# A nanobody against a DUF1883 domain-containing protein

A tyrosine on a strand of the target, a DUF1883 domain-containing protein, offers a binder three things at once: a backbone to pair with, a ring to lean on and a hydroxyl for hydrogen bonds. The binder here is a nanobody, numbered sequentially rather than by an antibody scheme. All structures and binding effects below are computed predictions, not measurements.

Target sequence: MEHLYWDLGTFAGGARFEVELRGSAARVCLMDVDHYQAYLDGGDYEYYGDFYNISPIVLEVPYDDRWYLVVDSNSGRVKVTFEQIFD

Starting nanobody: QVQLVESGGGLVQAGGSLRLSCAASGFTYIVWRMEWYRQAPGKEREGLASIEIDGHGTRYADSVKGRFTISRDNAKNTVYLQMNSLKPEDTAVYYCNVEEKLSGGRHAHYWGQGTQVTVSA

Predicted structure:
Amino acid sequence: MEHLYWDLGTFAGGARFEVELRGSAARVCLMDVDHYQAYLDGGDYEYYGDFYNISPIVLEVPYDDRWYLVVDSNSGRVKVTFEQIFD
Amino acid sequence: QVQLVESGGGLVQAGGSLRLSCAASGFTYIVWRMEWYRQAPGKEREGLASIEIDGHGTRYADSVKGRFTISRDNAKNTVYLQMNSLKPEDTAVYYCNVEEKLSGGRHAHYWGQGTQVTVSA
Repeated sequence: MEHLYWDLGTFAGGARFEVELRGSAARVCLMDVDHYQAYLDGGDYEYYGDFYNISPIVLEVPYDDRWYLVVDSNSGRVKVTFEQIFD
Repeated sequence: QVQLVESGGGLVQAGGSLRLSCAASGFTYIVWRMEWYRQAPGKEREGLASIEIDGHGTRYADSVKGRFTISRDNAKNTVYLQMNSLKPEDTAVYYCNVEEKLSGGRHAHYWGQGTQVTVSA
């Protein structure tokens, strides 16, 4: 399965991102660098997120690390935009 | 400890059928999604079918639609893949994958060790 991904870089726990999906519903995930590598390697992995069919989506980084935003869909093309949000 | 045990692989002639099983155990939370994948020598791992806990969201790769059927038994935390009309190109190691839905928006995916399916002409 093909996926979209972005290397967000290093963020502290509590950082938040707003994600907009256009097109198909998709799984939208935050993965730290180790779990993203496991995902690519076909190993066991964890992520924070869910399957979404509506926007906006707010994701929160759970701990300090290097993070990836990953979006995958079984059903069609999806366009993704995102930005960090501050409170 | 999370364990996934696949069974049902083997050697079968083209046109035949096999039923794969994957029994999942050791989970603390809900096993939300169960999936089947395969990997033939020299190829990337290919997703074949997925099923969610309520039976909705059943999905199939185009290469297996109409021939393979995924189902699950939630009481046993077991997923099945009924494979009919098998072809030599279905020869691969078949893997199950399980998604555990944890607290706080965390999800975990686990892989089985795989079971060999060989389809002879």

That tyrosine is Tyr47. The nanobody's CDR3 loop runs alongside it, with binder Gly105, His107 and His109 pairing backbone to backbone with target Gly49, Tyr47 and Tyr45, respectively. Each variant is made from and compared with the reference, the best design so far, initially the starting nanobody.

## CDR3 along the Tyr47 strand

Does E99I with H107W favour binding or disfavour it? It is predicted to disfavour it. In the reference, binder Glu99 and His107 both hydrogen-bond to target Tyr47, and His107 also reaches the backbone of target Gly49. Isoleucine has no polar side chain, and tryptophan may be too bulky here, but the variant has no reliable pose to confirm either idea.

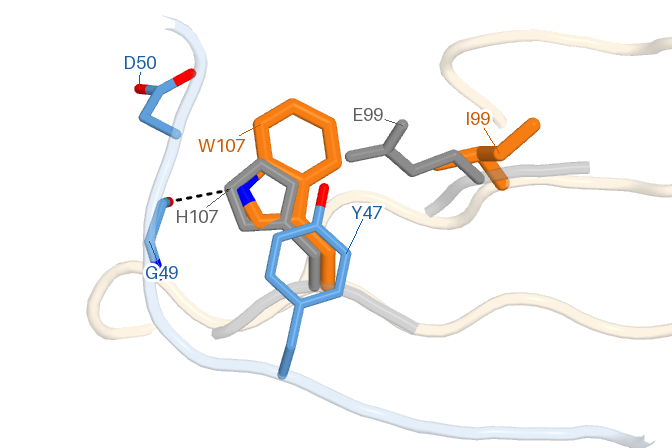
H107W and E99I near target Tyr47, Gly49 and Asp50, with old side chains in gray, new ones in orange and target residues in blue. Dashes in these pictures mark polar contacts in a single prediction; the text goes by what most predictions agree on, which may be fewer bonds.

Is the variant with H107P and A108G a stronger binder? No, it is predicted to be far weaker, and its placement is uncertain. Binder His107 pairs with the backbone of target Tyr47, while Ala108 rests on target Glu46. Proline lacks an amide hydrogen and glycine adds flexibility, so together they plausibly undo the strand pairing.

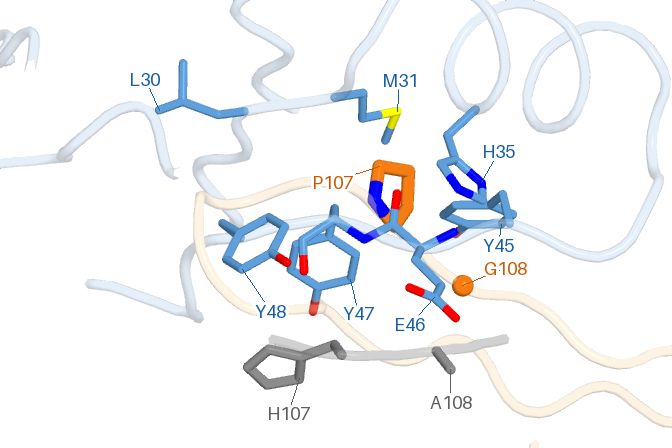
H107P and A108G laid onto the reference pose, near target Tyr45, Glu46, Tyr47 and Tyr48.

Is R106V with A108R a gain or a loss for binding? Seemingly a loss, by prediction. Binder Arg106 forms a salt bridge with target Glu46 and lies against target Tyr48. Valine is short and uncharged, and the new arginine at 108 apparently does not compensate. Without a trustworthy pose, the two effects remain unresolved.

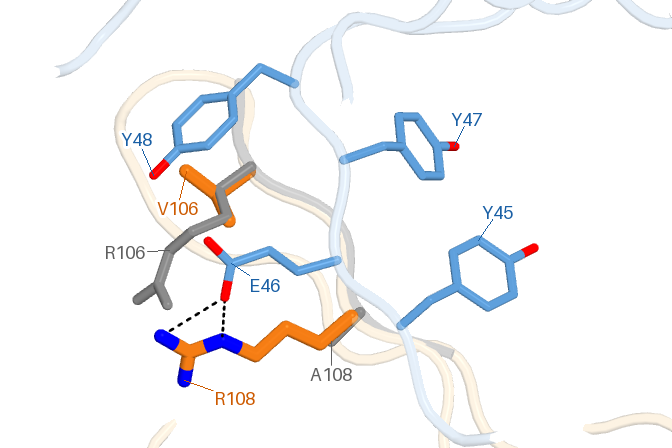
R106V and A108R beside target Tyr45, Glu46, Tyr47 and Tyr48.

If K101P and H107N were the only differences from the reference, would binding remain the same? No, it is expected to fall sharply. Proline cannot keep binder Lys101's salt bridge to target Asp50 and may distort the loop, while asparagine offers target Tyr47 less surface than histidine. These are inferences, since no dependable complex emerges.

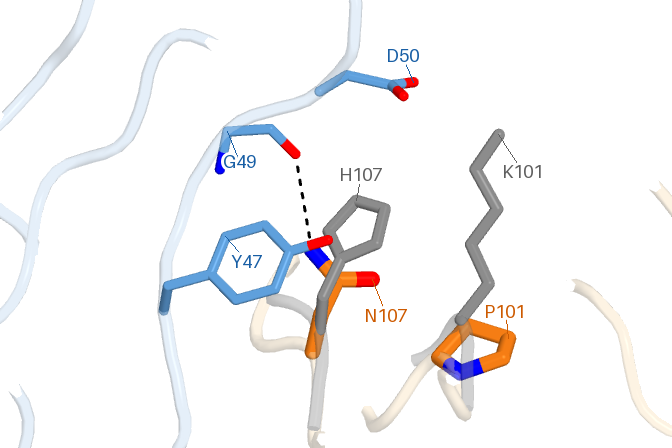
H107N and K101P near target Tyr47, Gly49 and Asp50.

Does E99I with H109Q favour binding or disfavour it? Neither, the prediction suggests. Binder Ile99 only grazes target Tyr47. Gln109 keeps histidine's hydrogen bonds and packing with target Tyr45 but loses its contacts with target Arg27 and Tyr47. Other contacts lapse too, so the even outcome is not well explained. It does hint that H107W drives the earlier loss involving E99I.

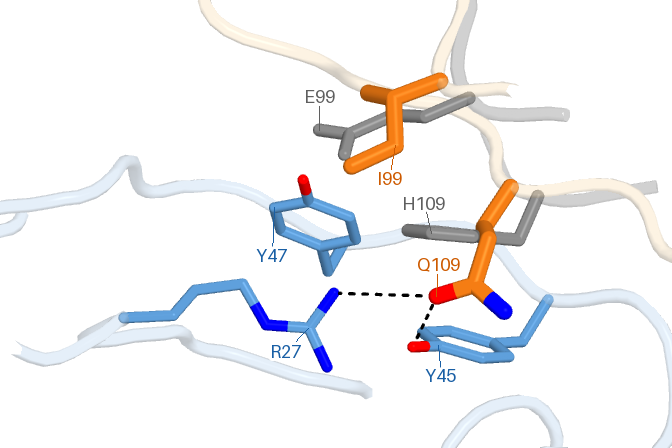
H109Q and E99I beside target Arg27, Tyr45 and Tyr47.

## The stretch from target Asp44 to Gly49

Is the variant with A108P and Y110I a stronger binder? No, it is computed to be much weaker, with no settled pose. In the reference, binder Ala108 touches target Glu46 and Tyr110 lies against target Asp44. A proline between two paired residues may bend the strand, and isoleucine removes the aromatic surface.

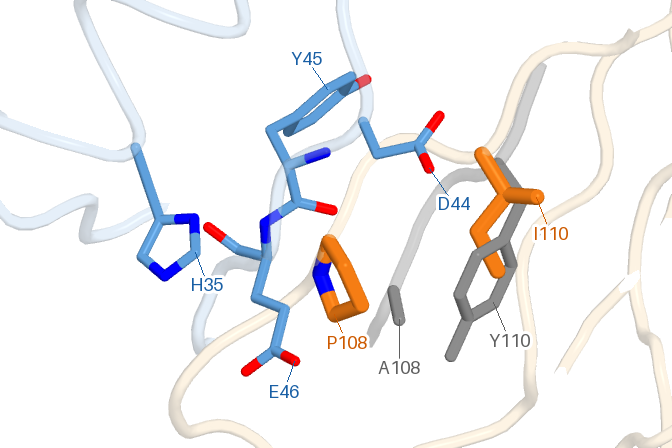
A108P and Y110I laid onto the reference pose, near target Asp44, Tyr45 and Glu46.

Would you call G105I with A108N a gain or a loss? A large predicted loss. The edits put a branched side chain where binder Gly105 pairs with target Gly49, and a poor strand former opposite target Glu46. Either could disturb the backbone, but the variant cannot be placed well enough to tell.

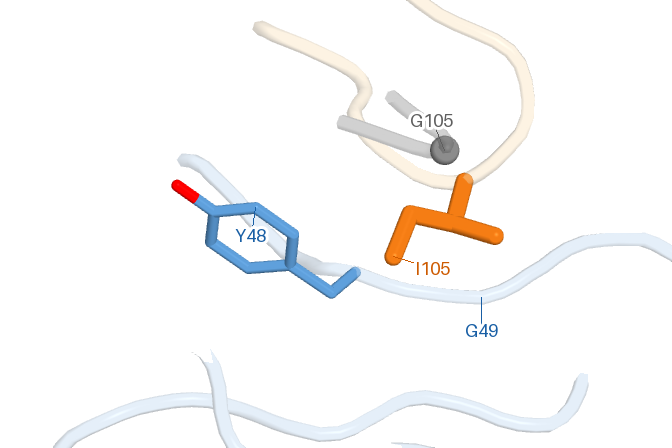
G105I laid onto the reference pose, beside target Tyr48 and Gly49.

With only R106W and A108N changed, would binding stay the same? No, modelled binding drops steeply. Tryptophan cannot reproduce binder Arg106's salt bridge to target Glu46, and the new contacts are uncertain. A108N now features in two large losses, which casts suspicion on it without isolating it.

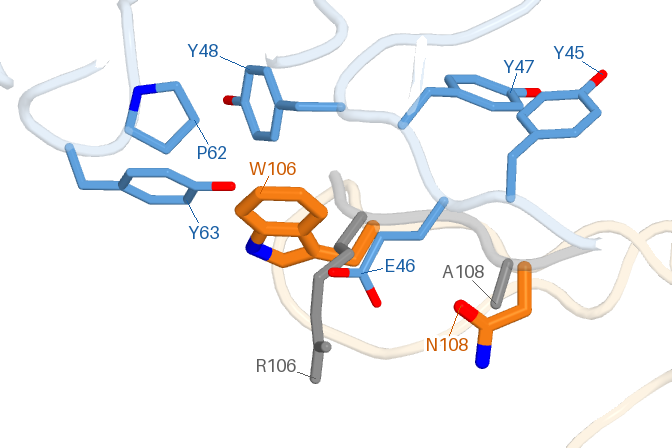
R106W and A108N near target Tyr45, Glu46, Tyr47 and Tyr48.

## The face bearing target Arg27, Tyr45 and Tyr47

Does G105P with H109R favour binding or disfavour it? It favours it in the prediction, and this variant becomes the reference. Binder Pro105 keeps the backbone bond to target Gly49, presumably through its carbonyl. Arg109 still pairs with and lies against target Tyr45, but loses histidine's side-chain hydrogen bonds and brings a like charge near target Arg27. Binder Ala108 and Trp111 also shed contacts, so the contacts do not explain the gain.

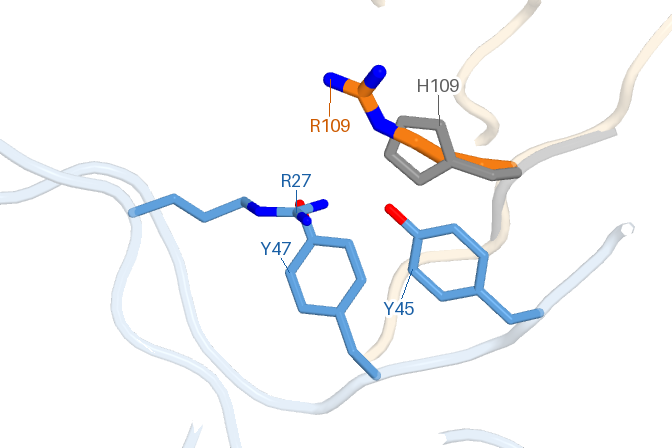
H109R beside target Arg27, Tyr45 and Tyr47.

Is the variant with P105L and H107V a stronger binder? Yes, it is predicted to be stronger, and both edits carry forward. Binder Leu105 adds packing against target Gly49. Val107 gives up histidine's side-chain hydrogen bonds but keeps the pairing and packing with target Tyr47, a role that suits a compact strand former. Elsewhere, salt bridges appear from binder Arg33 to target Asp50 and from binder Glu35 to target Arg27, although Arg33 also nears that arginine. These bridges may contribute to the gain.

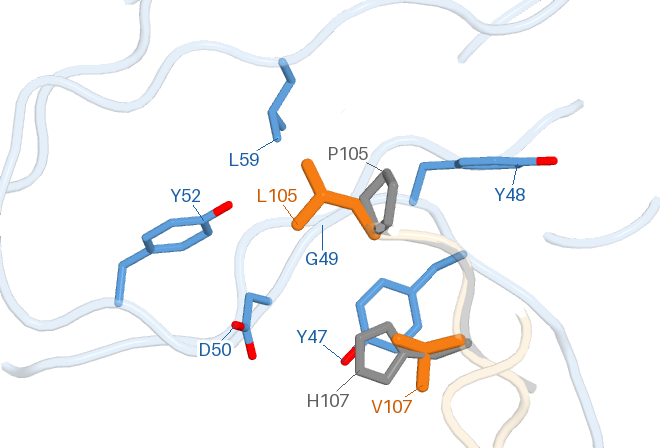
H107V and P105L near target Tyr47, Gly49, Tyr52 and Leu59.

Is V107K with R109H a gain or a loss? Seemingly a loss, as computed. Binder Lys107 gains a salt bridge to target Asp50 and a hydrogen bond to target Gly49, but the bridges from binder Arg33 and Glu35 vanish. His109 also lacks the side-chain bond to target Tyr45 and the packing on target Tyr47 that Arg109 makes in this reference. The lysine may simply displace Arg33 from its partner.

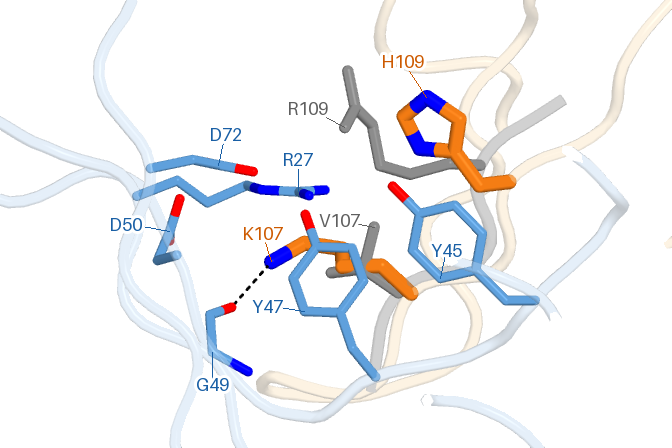
R109H and V107K among target Arg27, Tyr45, Tyr47, Gly49 and Asp50.

If K101Y and Y110K were the only differences, would binding hold steady? No, it is predicted to decrease greatly. Binder Lys101 only brushes target Asp50 here, whereas Tyr101 settles against target Tyr47. Lys110 nearly loses the contact that tyrosine makes with target Asp44. The nanobody shifts, parting Leu105 from target Gly49 and Glu35 from target Arg27, which probably outweighs the new ring contact.

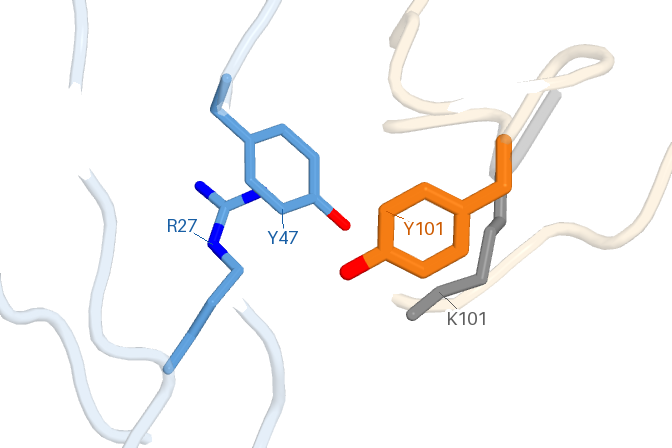
K101Y near target Arg27 and Tyr47, with the old binder laid onto the new pose.

## Target Glu46 and its neighbours

Does L105G with A108R favour binding or disfavour it? It favours modelled binding, and the variant becomes the reference. Binder Gly105 loses leucine's packing but keeps the backbone bond to target Gly49. Where Ala108 hardly reaches target Glu46, Arg108 lies along it and forms a salt bridge, a likely source of the gain. Arg106 is present this time, suggesting that its removal matters in the earlier loss involving A108R.

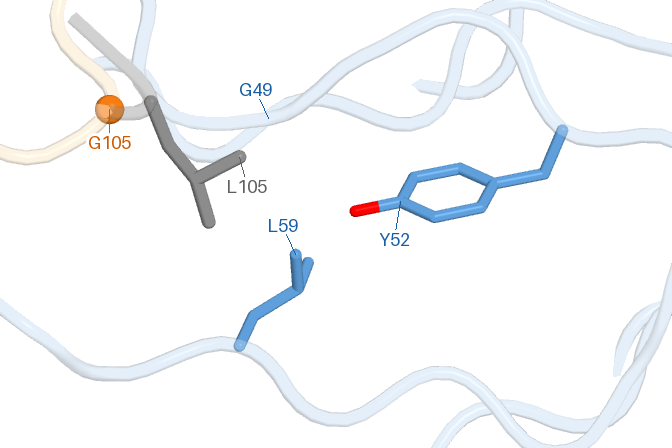
L105G near target Gly49, Tyr52 and Leu59.

Is the variant with E99W and K101Y a stronger binder? No, it is expected to be far weaker. Binder Glu99 now bridges to target Arg27 and hydrogen-bonds to target Tyr47, while Lys101 scarcely meets target Asp50. The edits remove that bridge, and two large rings may crowd the site, though no reliable pose shows this.

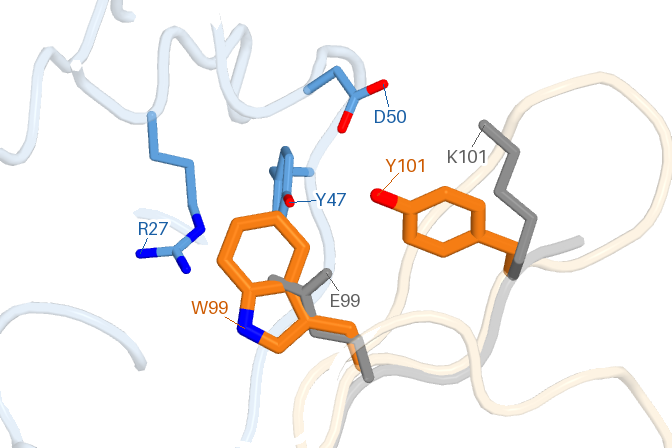
E99W and K101Y laid onto the reference pose, near target Arg27, Tyr47 and Asp50.

Would you judge V107A with Y110R a gain or a loss? A loss, the prediction suggests. Binder Ala107 still pairs with and touches target Tyr47, and Arg110 still rests on target Asp44, without forming a salt bridge. Binder Glu99 gains packing on Tyr47 but approaches the like charge of target Asp50. That repulsion, alanine's smaller surface or the missing ring at 110 could be responsible.

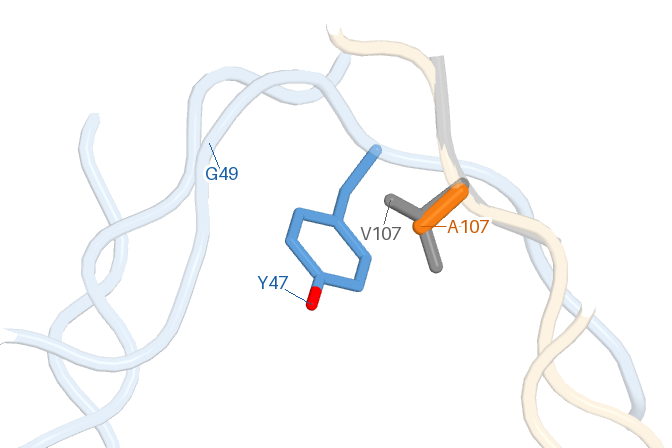
V107A beside target Tyr47 and Gly49.

If G47Q and R106K were the only differences, would binding remain the same? Yes, predicted binding is about equal, so the reference stays. In the binder's framework, Gln47 packs against target Asn74, which glycine hardly reaches. Binder Lys106 preserves the bridge to target Glu46 and the contact with target Tyr48, while Gly105 loses its bond to target Gly49. The changes may offset one another.

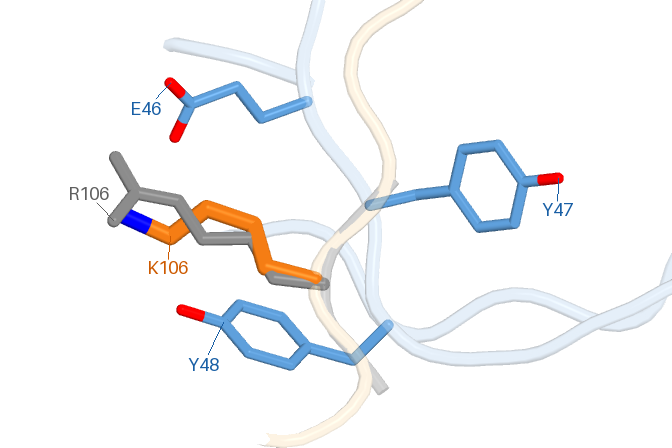
R106K beside target Glu46, Tyr47 and Tyr48.

Does G105N with R106Y favour binding or disfavour it? Neither, it seems from the computation, and the edits are not kept. Binder Asn105 retains the backbone bond to target Gly49 and adds packing. Tyr106 replaces the salt bridge to target Glu46 with a hydrogen bond and lies against both Glu46 and target Tyr48. Binder Gly47 also gains a backbone bond to target Asn74. Charge at 106 therefore looks dispensable here, perhaps because Arg108 supplies it.

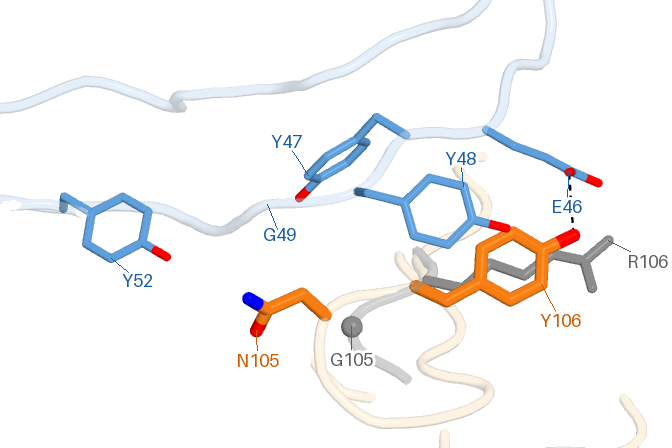
R106Y and G105N near target Glu46, Tyr48, Gly49 and Tyr52.

## The whole interface

The best design overall is the variant made by L105G and A108R. It differs from the start by H107V, A108R and H109R, with position 105 back at glycine. It is predicted to bind far better than the start, and its modelled interface is confident.

Final nanobody: QVQLVESGGGLVQAGGSLRLSCAASGFTYIVWRMEWYRQAPGKEREGLASIEIDGHGTRYADSVKGRFTISRDNAKNTVYLQMNSLKPEDTAVYYCNVEEKLSGGRVRRYWGQGTQVTVSA

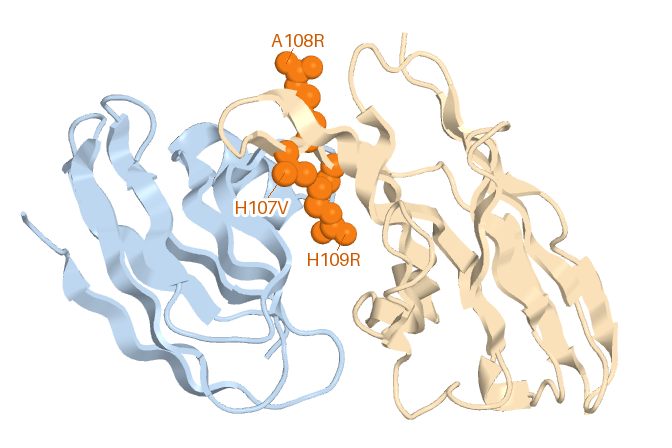
The final complex, with the target in pale blue, the binder in pale orange and the side chains from H107V, A108R and H109R as orange spheres.

The predictions favour a CDR3 that extends the target's sheet, pairing binder positions 105, 107 and 109 with target Gly49, Tyr47 and Tyr45. Position 105 accepts several side chains. The best designs place a compact, hydrophobic valine at 107 against target Tyr47 and an arginine at 109 across target Tyr45 and Tyr47, despite nearby target Arg27. On the other face, target Glu46 is best met by arginine at 108 together with a long, hydrogen-bonding residue at 106 (arginine, lysine or tyrosine) that also covers target Tyr48.

Around this core, the predictions favour keeping binder Glu35 and Glu99 by target Arg27, binder Arg33 by target Asp50, binder Tyr110 on target Asp44 and binder Trp111 on target Gly43. They disfavour variants with proline at 101, 107 or 108, glycine or asparagine at 108, large rings at 99, 101 or 107, valine or tryptophan at 106, or a replacement for Tyr110. Because every edit comes paired with another, these preferences for single positions remain inferences.